Client: The target is an AraC family transcriptional regulator from Eubacteriales.

Target sequence: MIYLELFLLDIIQSHSSVQTTPPVRHPGFFEDASPNRKKRLEPILQYMQFHICERLTLSTICEKFSLSRSSLQTLFHNEKGCGAMEYFSELKIQRAKDIIRDGNMNFTEIAYYLSYSSLPYFSRCFKKSTGMSPAKYASSVKGISQALKNAPARSAPVREA

Starting minibinder: SRELLIEIKYGLMRQAEIAAEEGDYSRALMGLKIALRLMAKNTKNPELKKEYEEYDKYVENVMKNGPDKPEVLKKEFKKTLEKAKKFMKDFLQ

Backbone model:
Amino acid sequence: MIYLELFLLDIIQSHSSVQTTPPVRHPGFFEDASPNRKKRLEPILQYMQFHICERLTLSTICEKFSLSRSSLQTLFHNEKGCGAMEYFSELKIQRAKDIIRDGNMNFTEIAYYLSYSSLPYFSRCFKKSTGMSPAKYASSVKGISQALKNAPARSAPVREA
Amino acid sequence: SRELLIEIKYGLMRQAEIAAEEGDYSRALMGLKIALRLMAKNTKNPELKKEYEEYDKYVENVMKNGPDKPEVLKKEFKKTLEKAKKFMKDFLQ
Repeated sequence: MIYLELFLLDIIQSHSSVQTTPPVRHPGFFEDASPNRKKRLEPILQYMQFHICERLTLSTICEKFSLSRSSLQTLFHNEKGCGAMEYFSELKIQRAKDIIRDGNMNFTEIAYYLSYSSLPYFSRCFKKSTGMSPAKYASSVKGISQALKNAPARSAPVREA
Repeated sequence: SRELLIEIKYGLMRQAEIAAEEGDYSRALMGLKIALRLMAKNTKNPELKKEYEEYDKYVENVMKNGPDKPEVLKKEFKKTLEKAKKFMKDFLQ
């Protein structure tokens, strides 16, 4: 119950122009050890996950978290080994893999959901990241599933309803 | 998988509203249509499944037969959005 109402409220606030919050306290933020950098990063990752279906820009994230572009990029390079927008792009591809494994959406629908401009563009991004097309990836995960079903192997324990 | 489907449906509704704010009602209707199809595919209630599928086909027909009439698409988007919100509430219960 409450999660649905909270999701709806957050969606509405996102469409109504999000007010900026004051930056986090400065002392200790710039003298950051690895644990403090991870604490700074987590809200940004949650924001990226919540907005996975959108075309976020570096400027939007910087404004939301009151960070300079250089500070944001340094944080991501230190903690993730890539820039913030590269990381967001990889998140979309990982989500696309999950959706393909789930089997409920076709590739045109996945591209639409993740805010790619077209299916061909989505396919190129997917191949760049994974080394294979979405269609080939879908076949490989179904092939693994089929091999497990055809082998006389132990089934997973059955759960009672 | 259920949590993933719920996230996707909310994201599709959000994208449909963004597209409508940009005046792209054809793209906005596409988002709602995808959400309807997912509800139809994933409900265990056969009466709701049939209702979702019938409305999905209605929306598809609107999109194919109305692209030259933006004011018709805008009106149909508003009706479709309200219907989709009701369906989402029923689906989640």

Consultant: All structures and binding effects here are computed predictions, not experimental measurements.

Client: What happens with binder leucine 12 to phenylalanine, arginine 14 to lysine and isoleucine 18 to valine?

Consultant: Predicted binding is far weaker. In the starting design, our baseline, first-helix Leu12 rests against target Tyr112 and Tyr113, Arg14 forms a salt bridge with target Glu54, and Ile18 has no consistent partner. The variant cannot be placed reliably, and no single replacement can be blamed.

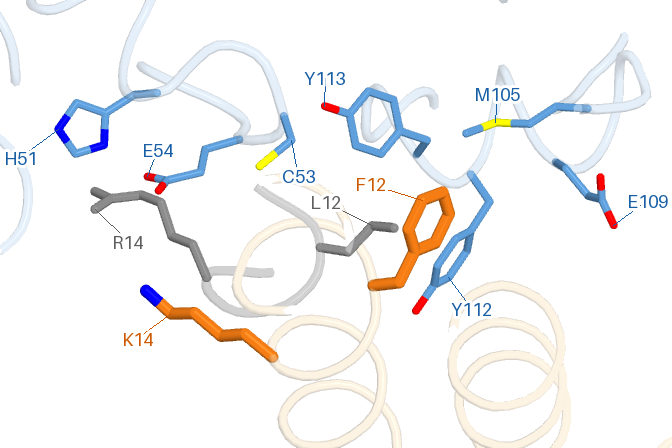
Leucine 12 to phenylalanine and arginine 14 to lysine (old gray, new orange), with target Glu54, Tyr112 and Tyr113 in blue. In every panel, a dashed line is a polar contact in that particular model; some don't hold up in repeat predictions, and the text doesn't count them.

Client: And isoleucine 34 to glutamate, on the second helix?

Consultant: It is predicted to bind far worse, with no dependable pose. Ile34 lies against target Glu109 and Tyr112, so glutamate probably sacrifices hydrophobic packing while bringing negative charges together.

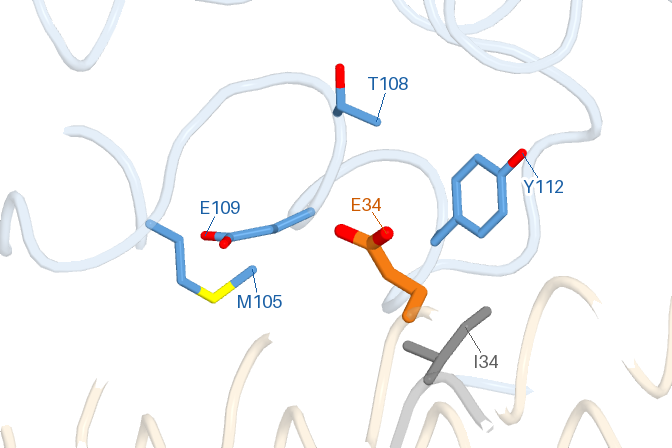
Isoleucine 34 to glutamate, with target Glu109 and Tyr112.

Client: Arginine 14 to histidine, glycine 31 to proline and isoleucine 34 to valine?

Consultant: Predicted binding is much weaker, and placement is uncertain. Gly31 has a backbone hydrogen bond with target Tyr112. Proline may distort that helix, though its effect is not isolated.

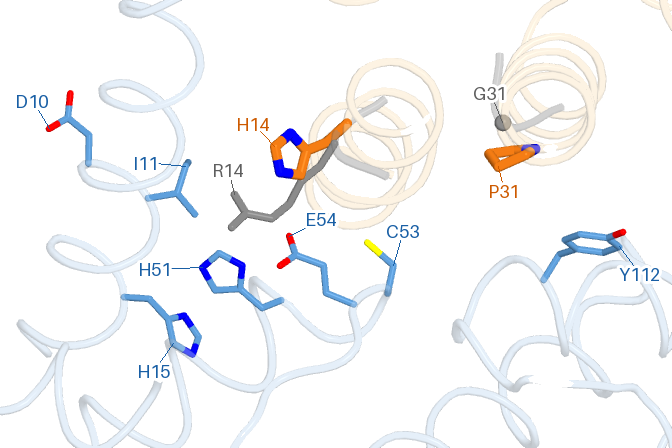
Arginine 14 to histidine and glycine 31 to proline, with target Glu54 and Tyr112.

Client: What about leucine 5 to valine?

Consultant: That is predicted to bind far worse. Valine loses leucine's contact with target Asn104, and the binder shifts, separating its Ile8 from target Ile99 and Met105. This wider loss of packing may be the real cost.

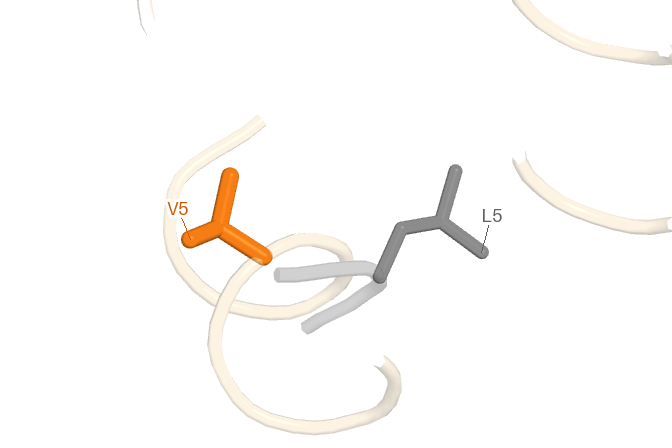
Leucine 5 to valine, with the old binder overlaid on the new pose.

Client: Leucine 5 to glutamine, isoleucine 34 to valine and lysine 41 to threonine?

Consultant: Together they give far weaker predicted binding. Positions 5 and 41 release target Asn104, and Lys41's hydrogen bond to the target's Gly103 backbone disappears. In the shifted pose, Val34 meets target Tyr113 instead of Tyr112.

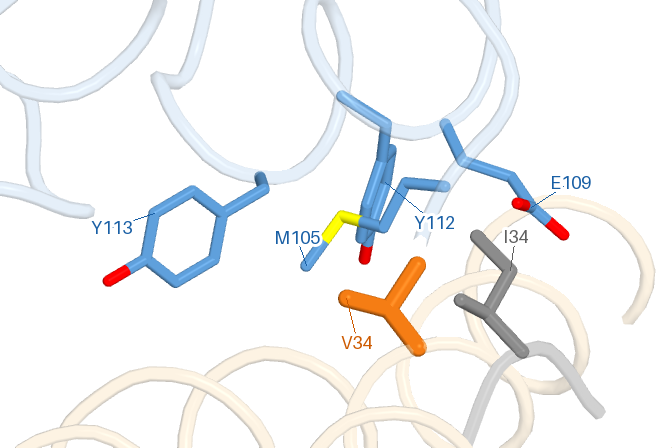
Isoleucine 34 to valine, with target Glu109, Tyr112 and Tyr113.

Client: How does arginine 14 to tyrosine fare?

Consultant: It is predicted to bind much worse, and no credible complex emerges. Neutral tyrosine cannot keep the salt bridge to target Glu54, suggesting that the charge helps position the binder.

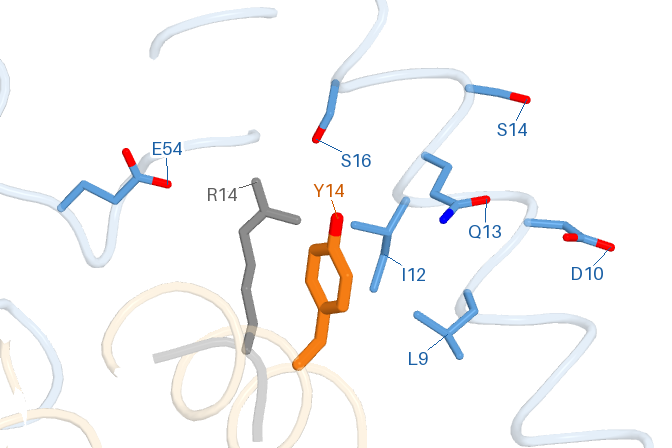
Arginine 14 to tyrosine, with target Asp10, Gln13 and Glu54.

Client: Methionine 30 to glutamine?

Consultant: Predicted binding is stronger, and this becomes the baseline. Both side chains lean on target Tyr112. Elsewhere, binder Tyr10 gains contact with target Phe7, while binder Gln15 stops packing against target Tyr113. These changes do not clearly explain the gain.

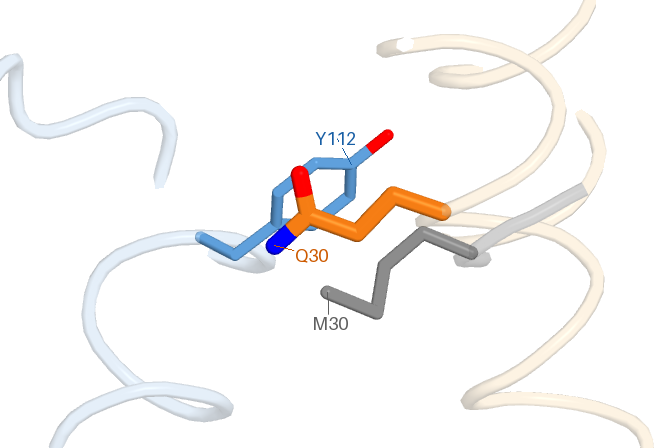
Methionine 30 to glutamine, with target Tyr112.

Client: Lysine 41 to arginine?

Consultant: Predicted binding is about the same, so lysine stays. In this baseline it only grazes target Gly103 and Asn104. Arginine adds a hydrogen bond to the target's Asn104 backbone and a salt bridge to its Glu109, perhaps offset by the cost of shedding water.

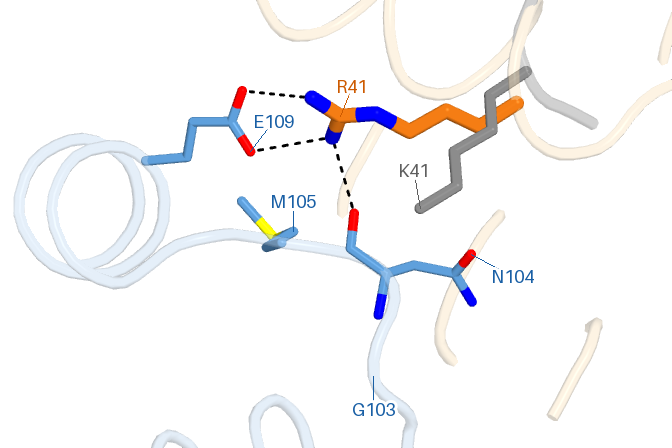
Lysine 41 to arginine, with target Asn104 and Glu109.

Client: Glycine 31 to isoleucine?

Consultant: The variant is predicted to bind far worse. The backbone hydrogen bond with target Tyr112 goes, and binder Leu12, Arg27 and Gln30 also lose interactions with that tyrosine. Glycine's lack of a side chain apparently leaves room for the ring.

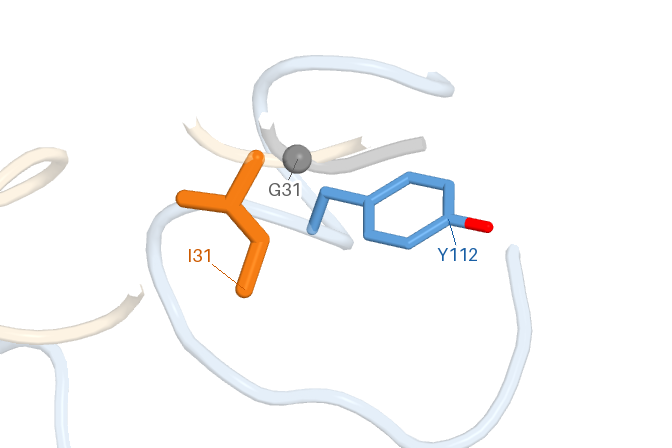
Glycine 31 to isoleucine, with target Tyr112.

Client: And arginine 14 to tyrosine on the current baseline?

Consultant: Predicted binding is weaker. The pose moves, with Tyr14 touching target Leu4 and hydrogen bonding to target Glu54. That neutral bond seems a poor substitute for the salt bridge.

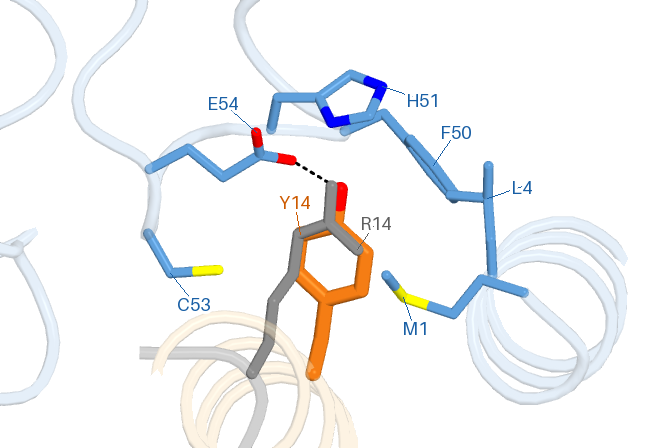
Arginine 14 to tyrosine, with target Leu4 and Glu54.

Client: What about the binder's own leucine 4 to tryptophan?

Consultant: It is predicted to bind worse. Tryptophan retains leucine's contacts with target Asp98, Ile99 and Asp102 and also reaches target Arg95, so the contacts leave the decline unexplained.

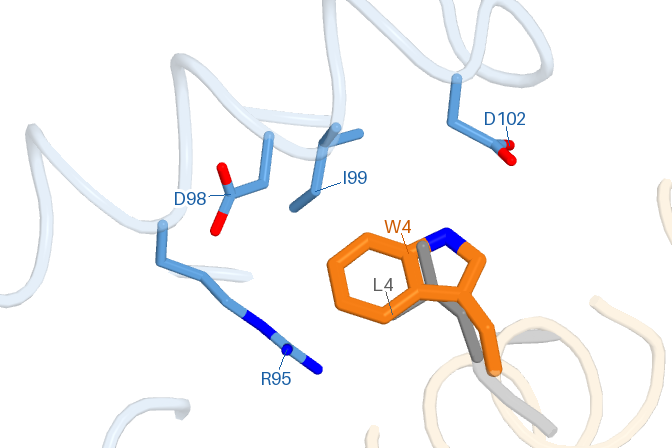
Leucine 4 to tryptophan, old binder overlaid on the new pose, with target Arg95, Asp98, Ile99 and Asp102.

Client: Isoleucine 8 to leucine?

Consultant: This round leaves predicted binding essentially unchanged, and Ile8 stays. Both isomers nestle against target Ile99, Met105 and Tyr113, a hydrophobic patch that seems to accept either shape.

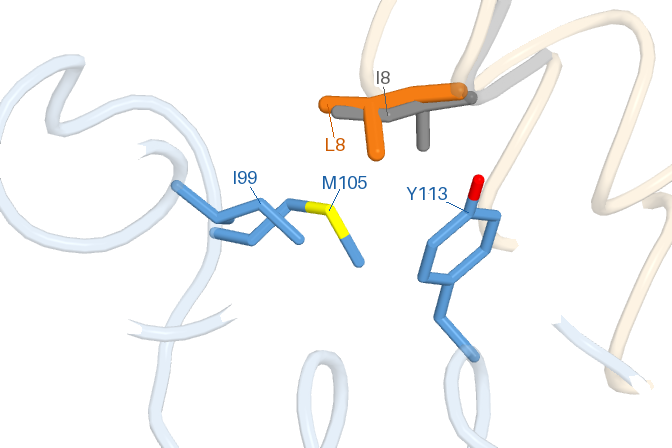
Isoleucine 8 to leucine, with target Ile99, Met105 and Tyr113.

Client: Glutamate 7 to aspartate?

Consultant: Predicted binding is similar, so the baseline stands. The shorter acid loses the salt bridge to target Arg95 and, as the pose shifts, just brushes target Tyr113. That bridge appears dispensable.

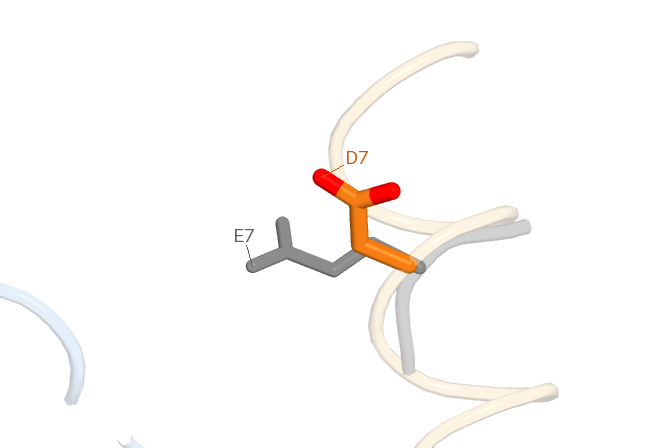
Glutamate 7 to aspartate, with the old binder overlaid on the new pose.

Client: Glutamine 15 to asparagine?

Consultant: It is predicted to bind about equally well and is not adopted. The shorter amide keeps hydrogen bonds to the target's Ser115 and its Cys53 and Tyr113 backbones, but loses the one to its Tyr112 backbone.

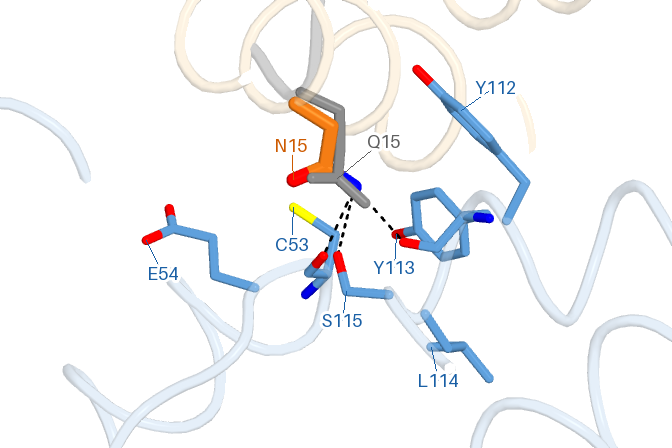
Glutamine 15 to asparagine, with target Cys53, Tyr113 and Ser115.

Client: Serine 1 to tyrosine, isoleucine 34 to arginine and leucine 38 to threonine?

Consultant: Predicted binding is far weaker, without a trustworthy pose. In the baseline, Ser1 has a backbone hydrogen bond with target Asp102, while Leu38 covers target Asn104 and Met105. Making both 34 and 38 polar plausibly spoils the second helix's hydrophobic face.

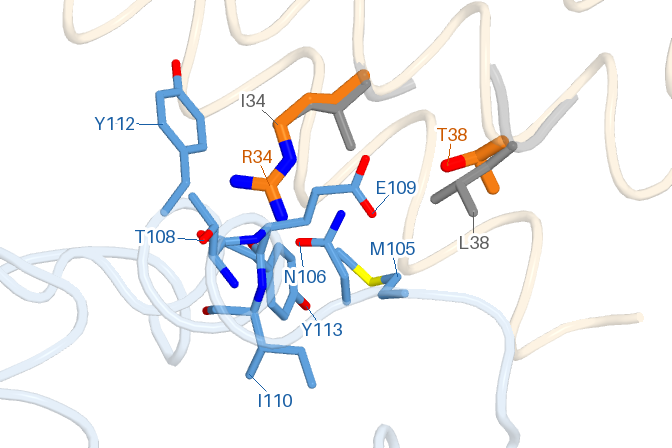
Isoleucine 34 to arginine and leucine 38 to threonine, overlaid on the earlier pose, with target Met105, Glu109 and Tyr112.

Client: Serine 1 to alanine?

Consultant: Predicted binding holds level, and serine remains. Alanine loses the hydrogen bond and scarcely reaches target Asp102, suggesting this terminal contact matters little.

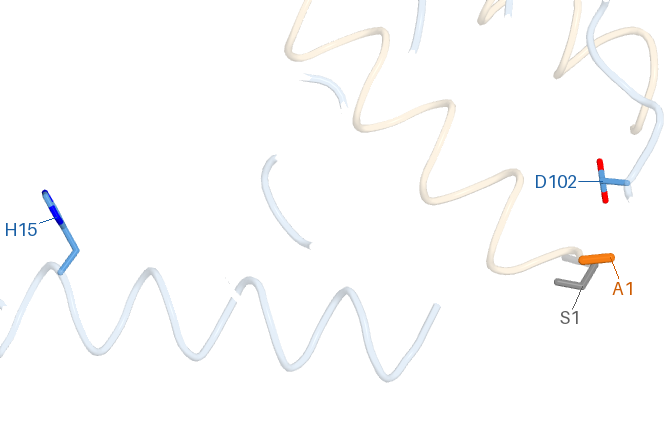
Serine 1 to alanine, with target His15 and Asp102.

Client: Leucine 4 to phenylalanine, arginine 14 to asparagine and isoleucine 34 to valine?

Consultant: The combination is predicted to bind far worse. Phe4 adds contact with target Arg95, Asn14 offers target Glu54 a hydrogen bond instead of a salt bridge, and Val34 loses target Tyr112. Any of these could contribute.

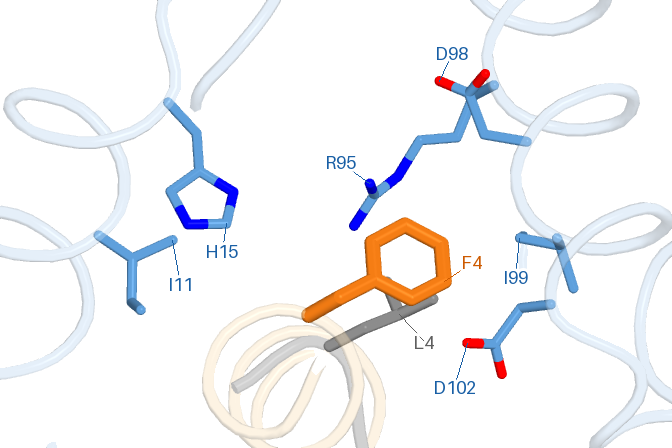
Leucine 4 to phenylalanine, with target Arg95, Asp98, Ile99 and Asp102.

Client: Lysine 9 to leucine, glutamine 15 to valine and arginine 27 to tyrosine?

Consultant: This is predicted to bind better, and all three are kept. Val15 trades hydrogen bonds for nonpolar packing against target Cys53 and Tyr112. Tyr27 preserves the packing and backbone hydrogen bond with target Tyr112 while removing a positive charge near target Arg55, possibly easing repulsion. Position 9 has no lasting target contact before or after. The round cannot tell us which replacement helps.

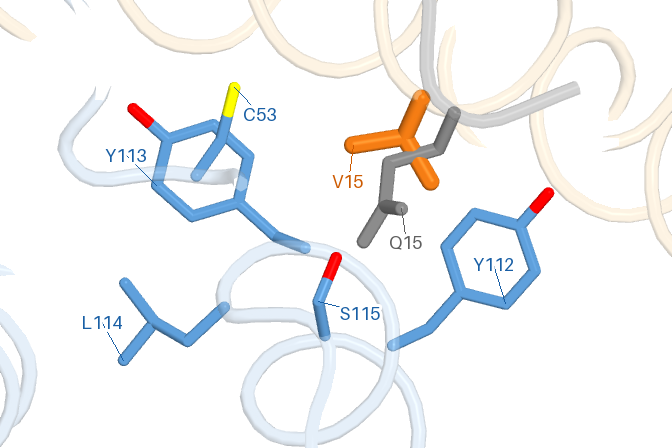
Glutamine 15 to valine, with target Cys53, Tyr112 and Ser115.

Client: Which design is best overall?

Consultant: That one, carrying Leu9, Val15, Tyr27 and Gln30. Its predicted binding is far stronger than the starting design's, and its interface is modelled with confidence.

Final sequence: SRELLIEILYGLMRVAEIAAEEGDYSYALQGLKIALRLMAKNTKNPELKKEYEEYDKYVENVMKNGPDKPEVLKKEFKKTLEKAKKFMKDFLQ

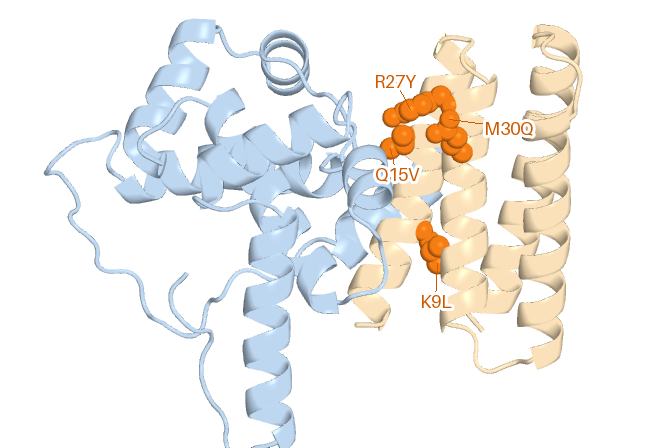
The final complex, with the target pale blue, the binder pale orange and the replaced side chains as orange spheres.

Client: So what does this target want from a binder?

Consultant: The predictions favor two helices enclosing target Tyr112, with binder Gly31 leaving space and Leu12, Tyr27, Gln30 and Ile34 packing around it. They favor medium-sized aliphatic side chains at binder positions 4, 8 and 38, over the region around target Ile99 and Met105, and arginine at 14 facing target Glu54. Position 15 accepts an amide or, in the final combination, valine, and a neutral residue at 27 may suit nearby target Arg55. Polar contacts at binder positions 1, 7 and 41 look negotiable.

The predictions argue against bulk at binder position 31, tryptophan at 4, valine at 5, charge at 34 and giving up Arg14.